# Design review: a minibinder for a Sutterella IS200-like transposase domain

A phenylalanine sits in the middle of this site, on a target strand whose backbone pairs with a strand of the binder. The target is a transposase IS200-like domain-containing protein from Sutterella, possibly a single domain of it, and the binder is a 70-residue minibinder.

Target sequence: MKDYDKRRHSVTKLCVHLVFTTKYRRKVMTPNILEEVRSLLTETAEKMGCTPMEVNGEADHVHVLLAFPPSLSVSSIVNALKTVSSRMIRSKYPNILHGGRTGLFWSRSYFAATAGGVTLDVLKQYVENQGTD

Starting binder sequence: QIEIKVGNFTFKFVDDDDDNGKKKKYEIKILKSKRIEKNGLYIYTFKVAFKDDDDEEPFVFEIVFFEKIQ

Folding the sequences together gives this model.
């Protein structure tokens, strides 16, 4: 049944909506910085084996929609996304927090919304069908 | 942390931002929910409001889920 297994190549992944806010909701992400943050989040998620479906934001927050394998916890995904993006942005823009004593870029809290039974195939079908509407 | 369930959907706010067990007040509300059918899917849209003690205005955003029609 080797060909049958390839037909079932649709890997079941879980989906999560994540929202991160900057510490104290500081409006520190200019359009250029936000674009760099979006790229870092996307790349980090892909390296972890996630599939970023939507990565958007404003000056004080980002909204990330991911499909992720069941082997990853949401908390581990959040930790990696925040750590890599914060480190890289603060290295490139060392004054972004302008005298901030704590040095935190992101709030340590986050919002997450999940759904049971949502798969990558269903998510892909939704994205493909939006153009016909 | 705060958790709300609507059917198969879980809405969660995880707060690691406390200071030595000092509590912060958080509000999460589902302002609107909608389900439509399209292309063999149920599509759920939720409008969510989040506010902590430090915010003057609620942070409002929309999220979308979908479910296969049997």
């Amino acid at each position: 049944m080797k060909d049958y297994d390839k037909r079932r190549h649709s890997v079941t992944k879980l989906c999560v909506h994540l929202v991160f806010t900057t510490k104290y909701r500081r409006k520190v992400m200019t359009p250029n910085i936000l674009e760099e943050v979006r790229s870092l989040l996307t790349e980090t998620a892909e390296k972890m084996g996630c599939t970023p479906m939507e990565v958007n934001g404003e000056a004080d927050h980002v909204h990330v929609l991911l499909a992720f394998p069941p082997s990853l916890s949401v908390s581990s995904i959040v930790n990696a996304l925040k750590t890599v993006s914060s480190r890289m942005i603060r290295s490139k823009y060392p004054n972004i927090l302008h005298g901030g004593r704590t040095g935190l870029f992101w709030s340590r809290s986050y919002f997450a919304a999940t759904a049971g039974g949502v798969t990558l195939d269903v998510l892909k079908q939704y994205v493909e069908n939006q153009g016909t509407d | 942390q705060i958790e709300i369930k609507v059917g198969n959907f879980t809405f969660k706010f995880v707060d690691d931002d406390d200071d030595n067990g000092k509590k912060k007040k958080y509000e999460i509300k589902i302002l609107k929910s909608k389900r439509i059918e399209k292309n063999g899917l149920y599509i759920y849209t939720f409008k969510v409001a989040f506010k902590d003690d430090d915010d003057e205005e609620p942070f409002v955003f929309e999220i979308v889920f979908f479910e296969k029609i049997q």

That phenylalanine is the target's Phe111. At the start, binder strand 2 and the loop before it run along target residues Ser109 to Gly116, while binder strand 5 lies across the target's His17, Val19 and His61.

The structures are computed, and each effect on binding is a judgement drawn from a prediction model's rating of the interface, with nothing measured. Every mutation is in the binder, and each mutant is built on and compared with the reference, the best design up to that point.

## The paired strand and its surroundings

With p.Asp16Asn, computed binding stays about the same, and the starting design remains the reference. The loop aspartate only grazes the target's Arg108, and asparagine is similarly tentative with Arg108 and Tyr110. Elsewhere, binder Ile63 gains packing on target His63, and binder Asp55 loses its salt bridge to target Arg25. Removing the charge from this short side chain appears to matter little.

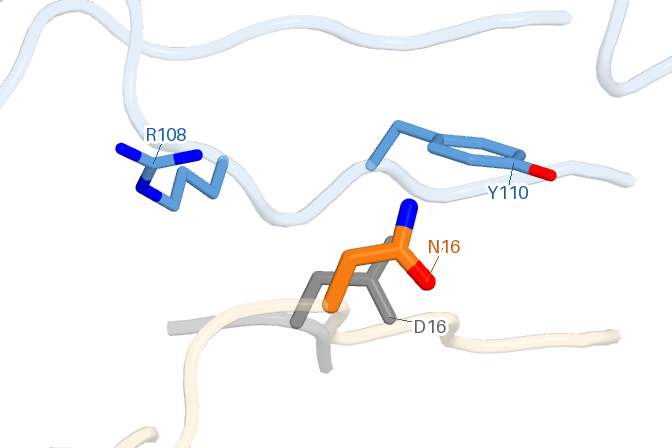
The p.Asp16Asn site, with the old side chain in gray, the new one in orange, and target residues Arg108 and Tyr110 in blue. The close-ups each come from a single predicted structure, whose polar contacts are dashed; the text counts only contacts that most of the models share.

The p.Val64Ile mutant also leaves computed binding level and is set aside. This strand 5 position hydrogen-bonds to the target's His17 through its backbone, which either residue can do. Isoleucine gives up valine's packing on target Tyr126, and binder Phe66 comes off target Val122, while binder Ile63 picks up target His63.

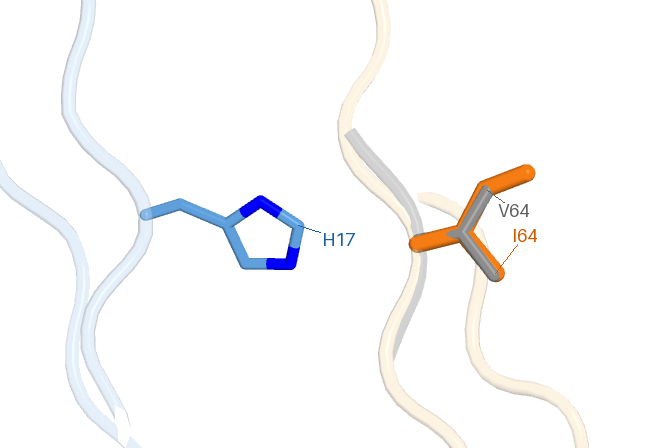
The p.Val64Ile site beside target His17, with the old binder laid onto the new pose.

With p.Lys12Ala, computed binding goes up, and this mutant becomes the reference. The strand 2 residue keeps its backbone hydrogen bond to the target's Ala112, and binder Ile28 gains packing on target Phe111. The unchanged local contact does not explain the gain, though shedding a long, charged side chain may let the paired strands settle more easily.

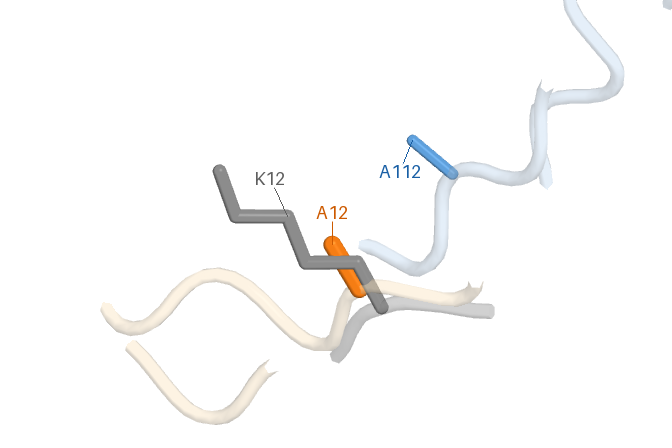
A close-up of p.Lys12Ala with target Ala112.

## The sheet face and the flanking loops

Combining p.Phe9Lys, p.Asp18Tyr, p.Pro58Tyr and p.Phe61Tyr sends computed binding sharply down, and none is kept. On binder strand 2, Lys9 loses phenylalanine's packing on the target's Ala115. On strand 5, Tyr61 still meets target Val19 but exchanges Phe111 for His63. In the binder's loops, Tyr18 rests on target Arg108 without aspartate's salt bridge, and Tyr58 adds a backbone hydrogen bond to target Arg25.

The pose shifts as well. Target Thr114 pairs with binder Phe11 in place of Thr10, and binder Asn8 loses its bond to target Gly116. This disturbed strand pairing plausibly contributes to the fall, but no single mutation can be blamed.

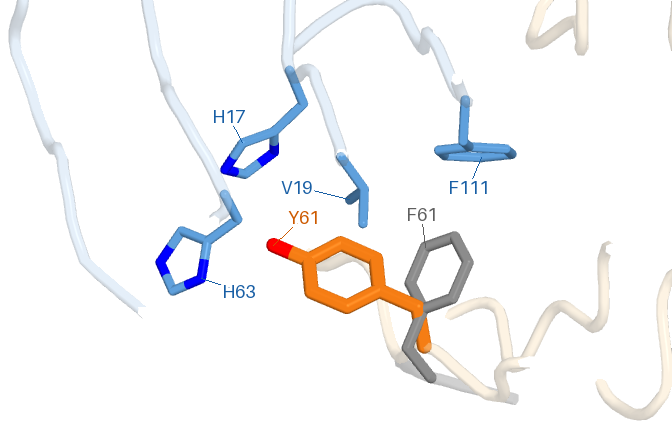
The p.Phe61Tyr site among target His17, Val19, His63 and Phe111, with the old binder laid onto the new pose.

For p.Asp16Glu with p.Phe59Leu, computed binding goes up, and both enter the reference. Where aspartate hardly reached the target, Glu16 forms a salt bridge with Lys82 on a target helix, pairs its backbone with target Arg108, and packs against these residues and Tyr110. Its extra methylene probably supplies the reach. On strand 5, Leu59 keeps the target's Arg25 and His61 but lets go of Val19 and Thr21. Glutamate offers the more obvious explanation, although the mutations are not tested separately.

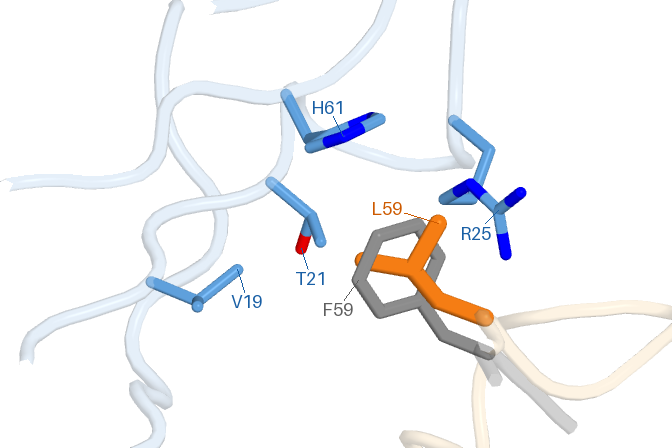
A close-up of p.Phe59Leu with target Val19, Thr21, Arg25 and His61.

Next comes p.Phe50Ile, and computed binding goes up, making it the new reference. Phenylalanine at this strand 4 position touches the target's Val19, Thr21 and Phe111, whereas isoleucine touches only Phe111. Binder Glu16 also loses its packing on target Lys82, though the salt bridge stays. No added contact accounts for the gain; a smaller, β-branched residue may simply suit the strand and the available space better.

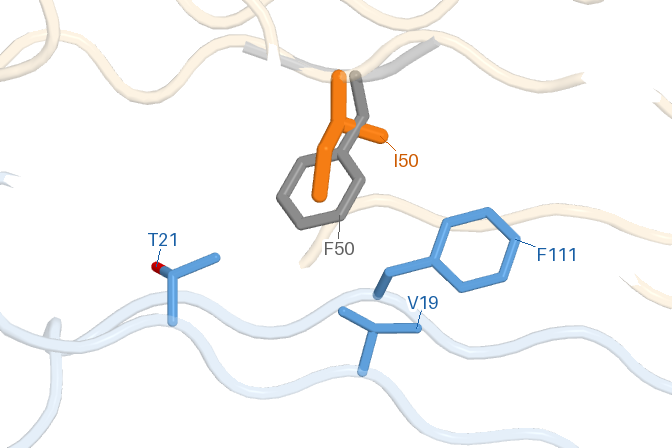
The p.Phe50Ile site with target Val19, Thr21 and Phe111.

The mutation p.Val14Ile leaves computed binding essentially unchanged and is not adopted. Either residue on strand 2 pairs its backbone with the target's Tyr110 and packs against it. Both are β-branched and hydrophobic, and the added carbon finds no new partner.

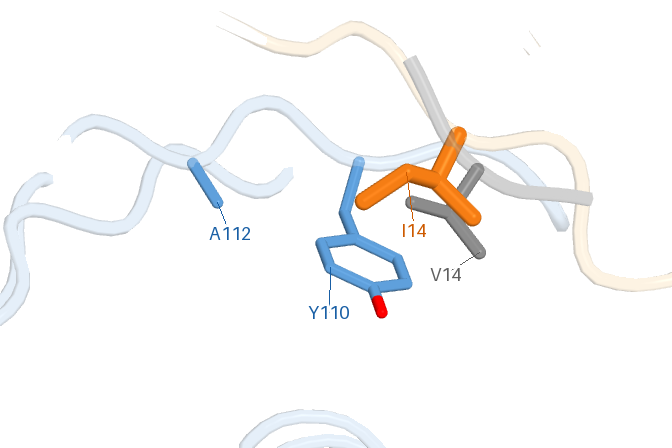
A close-up of p.Val14Ile with target Tyr110 and Ala112.

With p.Asp54Glu, computed binding holds steady, so the reference keeps aspartate. Either acid in this loop forms a salt bridge with the target's Lys23 and leans on Tyr24, suggesting that length matters little here. Packing returns between binder Glu16 and target Lys82, and between binder Phe66 and target Val122, without evident benefit.

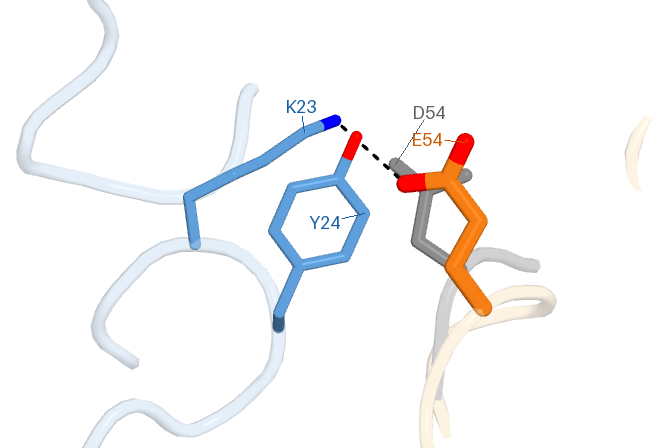
The p.Asp54Glu site beside target Lys23 and Tyr24.

When p.Glu16Met is paired with p.Leu59Gln, computed binding goes down steeply, and the mutant is dropped. Met16 still touches the target's Arg108 but loses the backbone bond to it, along with the Lys82 salt bridge and Tyr110 packing. Gln59 stays on target Arg25 and gains a hydrogen bond to Thr21, but leaves His61. Binder Asp52 also loses its bonds to target Ser107 and Ser109, and binder Asp54 its bridge to target Lys23. Removing the acid is a likely cause, though a polar residue at position 59 could contribute too.

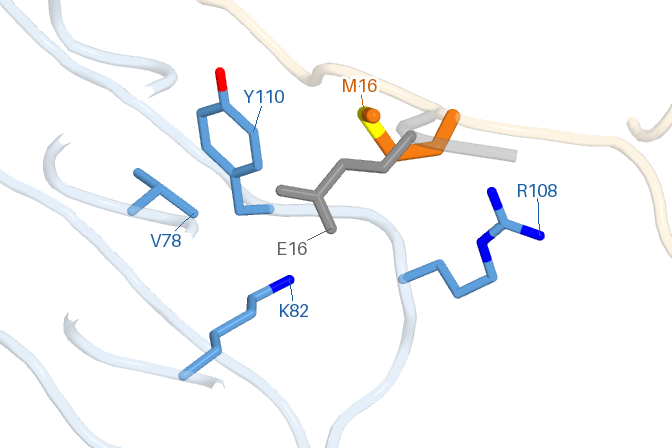
A close-up of p.Glu16Met with target Val78, Lys82, Arg108 and Tyr110.

## Along the target from Arg108 to Gly116

The mutant carrying p.Phe13Leu, p.Val48Glu, p.Asp55Asn and p.Phe65Leu sees computed binding go down and is not kept. Binder Leu13 retains the target's Phe111 but loses Ser109 and Tyr110, and binder Asn55 drifts off target Arg25. Glu48 on strand 4 puts a charged side chain against target Phe111, probably a poor match for an aromatic ring. On strand 5, Phe65 spans the target's His17, Ala113, Thr114 and Ala115, while leucine reaches only Ala113. The backbone bond from binder Asn8 to target Gly116 also disappears. Several of these changes could share the cost.

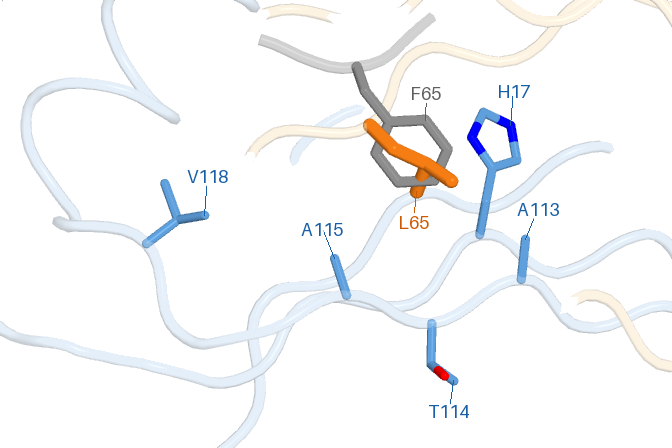
The p.Phe65Leu site with target His17, Ala113, Thr114, Ala115 and Val118.

With p.Phe13Leu, p.Asn20Ala, p.Lys24Leu and p.Asp54Glu together, computed binding goes up, and all four pass into the reference. Binder Leu13 again touches only target Phe111, and binder Glu54 keeps aspartate's contacts with target Lys23 and Tyr24. Binder loop positions 20 and 24 previously had no steady partner; now Leu24 lies against the target's Arg108 and Ala20 brushes it.

The binder's nearby acids rearrange. Asp15 takes over from Asp17 in forming a salt bridge with target Arg108, and Glu16 shifts its packing from that arginine to target Lys82. Since p.Asp54Glu alone is neutral, a better fit around Arg108 is a reasonable inference, though Leu13 may also help. Leucine at position 13 is at least tolerated, which casts suspicion on the previous mutant's other changes.

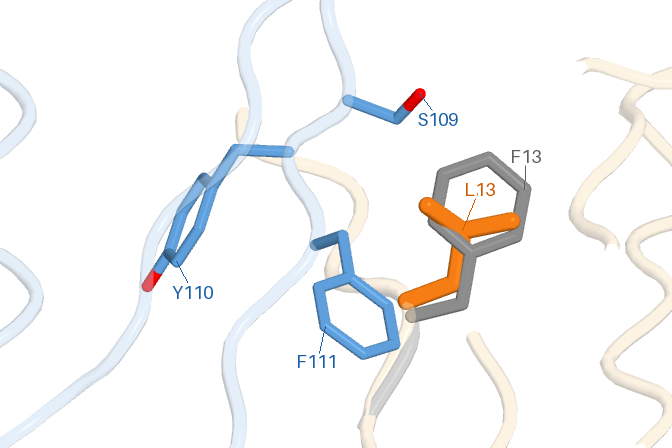
A close-up of p.Phe13Leu with target Ser109, Tyr110 and Phe111.

After p.Ile28Leu, computed binding is about where it was, and the reference stands. Leucine on strand 3 reaches the target's Phe111, where isoleucine has no steady contact. The ring already has hydrophobic partners from binder strands 2, 4 and 5, so another may add little.

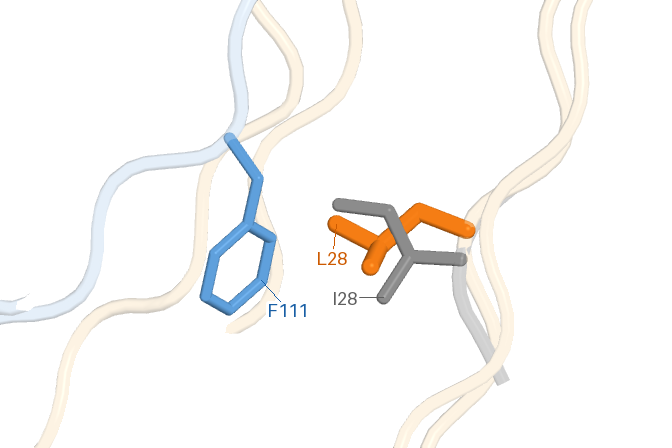
The p.Ile28Leu site beside target Phe111.

## The rim of the site and the strand edge

Together, p.Glu3Ile and p.Glu62Pro make no clear difference to computed binding, and neither is retained. Ile3 on binder strand 1 only skims the target's Val127, and position 62 on strand 5 has no lasting target contact as either residue. Binder Ile28 regains target Phe111, but extra packing on that ring again brings no apparent benefit.

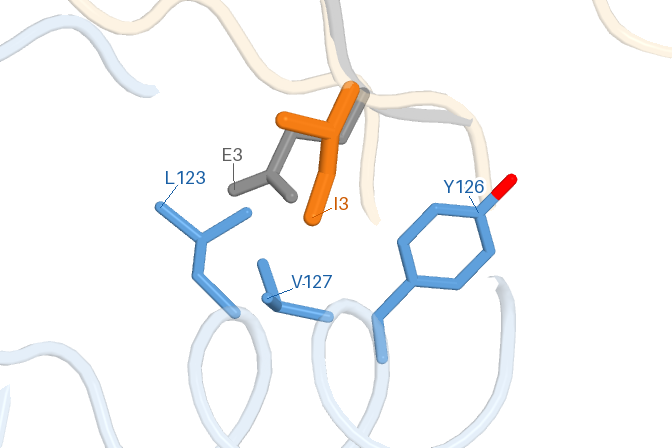
The p.Glu3Ile site near target Leu123, Tyr126 and Val127, with the old binder laid onto the new pose.

For p.Ala20Glu, p.Lys22Leu, p.Asn39Leu and p.Glu54Asp in combination, computed binding goes down by a wide margin, and the reference is unchanged. The losses cluster around the target's Arg108: binder Glu20 lacks alanine's light touch, Leu22 lacks lysine's backbone hydrogen bond, and Asp15 loses its packing and salt bridge. Binder Glu16 moves its packing from target Lys82 back to Arg108.

Binder Asp54 keeps target Lys23 and Tyr24, making it an unlikely culprit. Leu39, in another binder loop, gains packing on the target's Gln125, Tyr126 and Asn129, which does not rescue the mutant. Disruption around Arg108 is the likeliest reading, although a cost from Leu39 cannot be excluded.

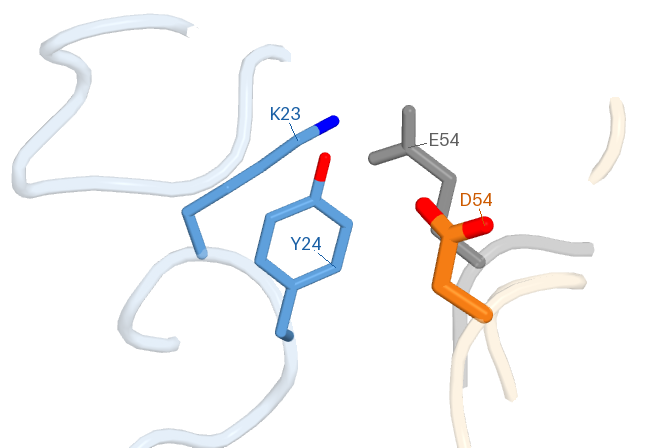
A close-up of p.Glu54Asp with target Lys23 and Tyr24.

On its own, p.Lys22Asp leaves computed binding level and is not carried forward. The loop's backbone hydrogen bond to the target's Arg108 survives the charge reversal. Since leucine lacks that bond in the preceding mutant, loop shape may matter more here than the sign of the charge.

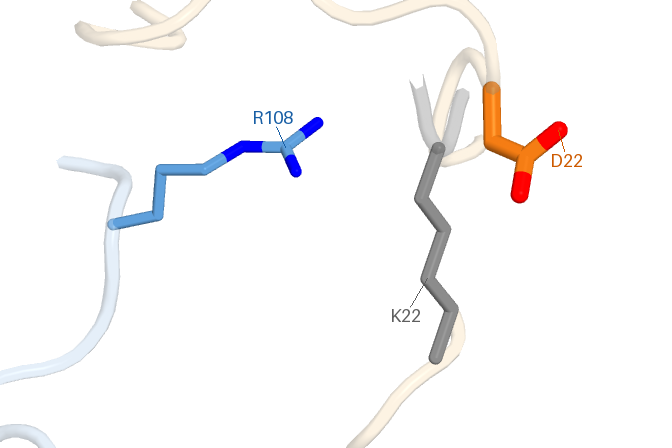
The p.Lys22Asp site beside target Arg108.

With p.Phe9Val and p.Glu67Leu, computed binding goes down, and both are discarded. Val9 on strand 2 still contacts the target's Ala115, and Leu67 on strand 5 joins it there, where glutamate had no steady partner. Binder Asp52 even regains a hydrogen bond to target Ser107. These contacts do not explain the decline; one possibility is that a broad aromatic ring covers the small alanine better.

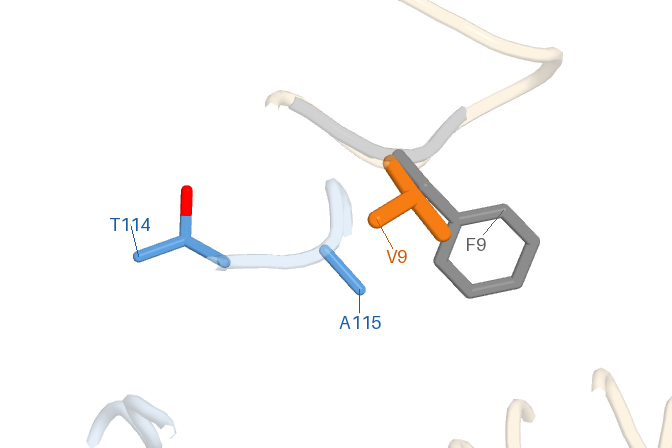
A close-up of p.Phe9Val with target Thr114 and Ala115.

Tried on the present reference, p.Val14Ile again leaves computed binding about the same, so valine stays. Backbone pairing and packing with the target's Tyr110 persist, and the altered loop nearby seems to create no use for a larger side chain.

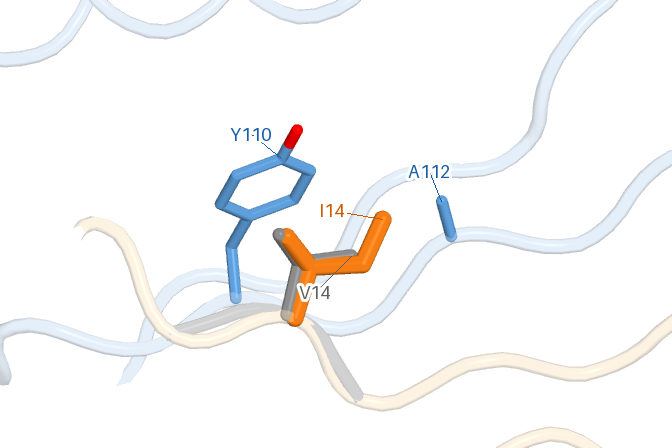
The p.Val14Ile site with target Tyr110 and Ala112.

Pairing p.Val14Ile with p.Ile63Val produces no real movement in computed binding, and neither is adopted. Binder Ile14 meets target Tyr110 as before, while Val63 on strand 5 keeps isoleucine's packing on the target's His17 and Phe111. Both positions appear to accept either β-branched hydrophobic residue.

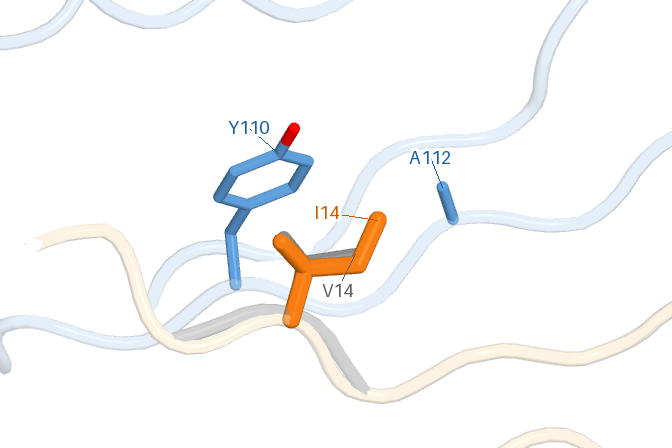
A close-up of p.Val14Ile beside target Tyr110 and Ala112.

With p.Leu41Phe, computed binding is little changed, and leucine is retained. Neither side chain at this strand 4 position holds a steady contact with the target, so the added ring presumably has nothing to work against.

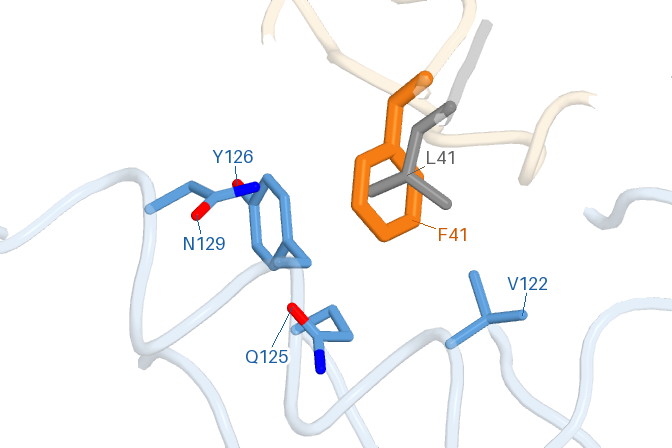
The p.Leu41Phe site with target Val122, Gln125, Tyr126 and Asn129.

## The interface as a whole

The best design overall carries p.Lys12Ala, p.Phe13Leu, p.Asp16Glu, p.Asn20Ala, p.Lys24Leu, p.Phe50Ile, p.Asp54Glu and p.Phe59Leu. Its computed binding is far above that of the start, and its interface is predicted with confidence.

Final binder sequence: QIEIKVGNFTFALVDEDDDAGKKLKYEIKILKSKRIEKNGLYIYTFKVAIKDDEDEEPLVFEIVFFEKIQ

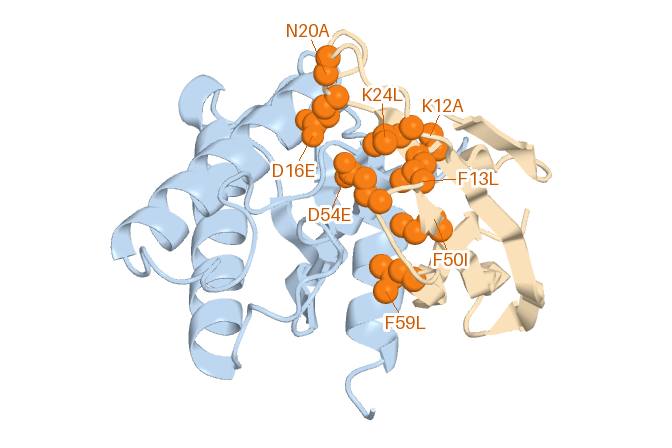
The whole final complex, with the target in pale blue, the binder in pale orange, and side chains that differ from the start as orange spheres.

The predictions favor a binder that extends the target's sheet, with the backbones of binder Asn8, Thr10, Ala12 and Val14 paired to target Gly116, Thr114, Ala112 and Tyr110. Hydrophobic side chains at binder positions 11, 13, 48, 50, 61 and 63 surround the target's Phe111, while binder Phe9 and Phe65 cover target Ala115 and binder Leu59 rests on target Arg25 and His61. More bulk is not automatically preferred: the gains traceable to single mutations are alanine over lysine at position 12 and isoleucine over phenylalanine at position 50. Valine and isoleucine look interchangeable at positions 14, 63 and 64.

Around that core, the predictions favor acidic binder loops facing the target's basic residues: Glu16 for Lys82, Asp15 for Arg108, and either acid at position 54 for Lys23. Binder Leu24 and the backbone of position 22 also help hold Arg108. Most of this evidence comes from combined mutations, so it supports the arrangement more firmly than any one residue.

With the same caution, the predictions argue against replacing binder Phe9, Phe61 or Phe65, placing charged or polar residues at positions 48 and 59, removing the acid of Glu16, or disturbing the strand pairing and the loop around target Arg108. Further packing on the target's already covered Phe111, or out toward Val122 to Asn129, shows no predicted benefit in these mutants.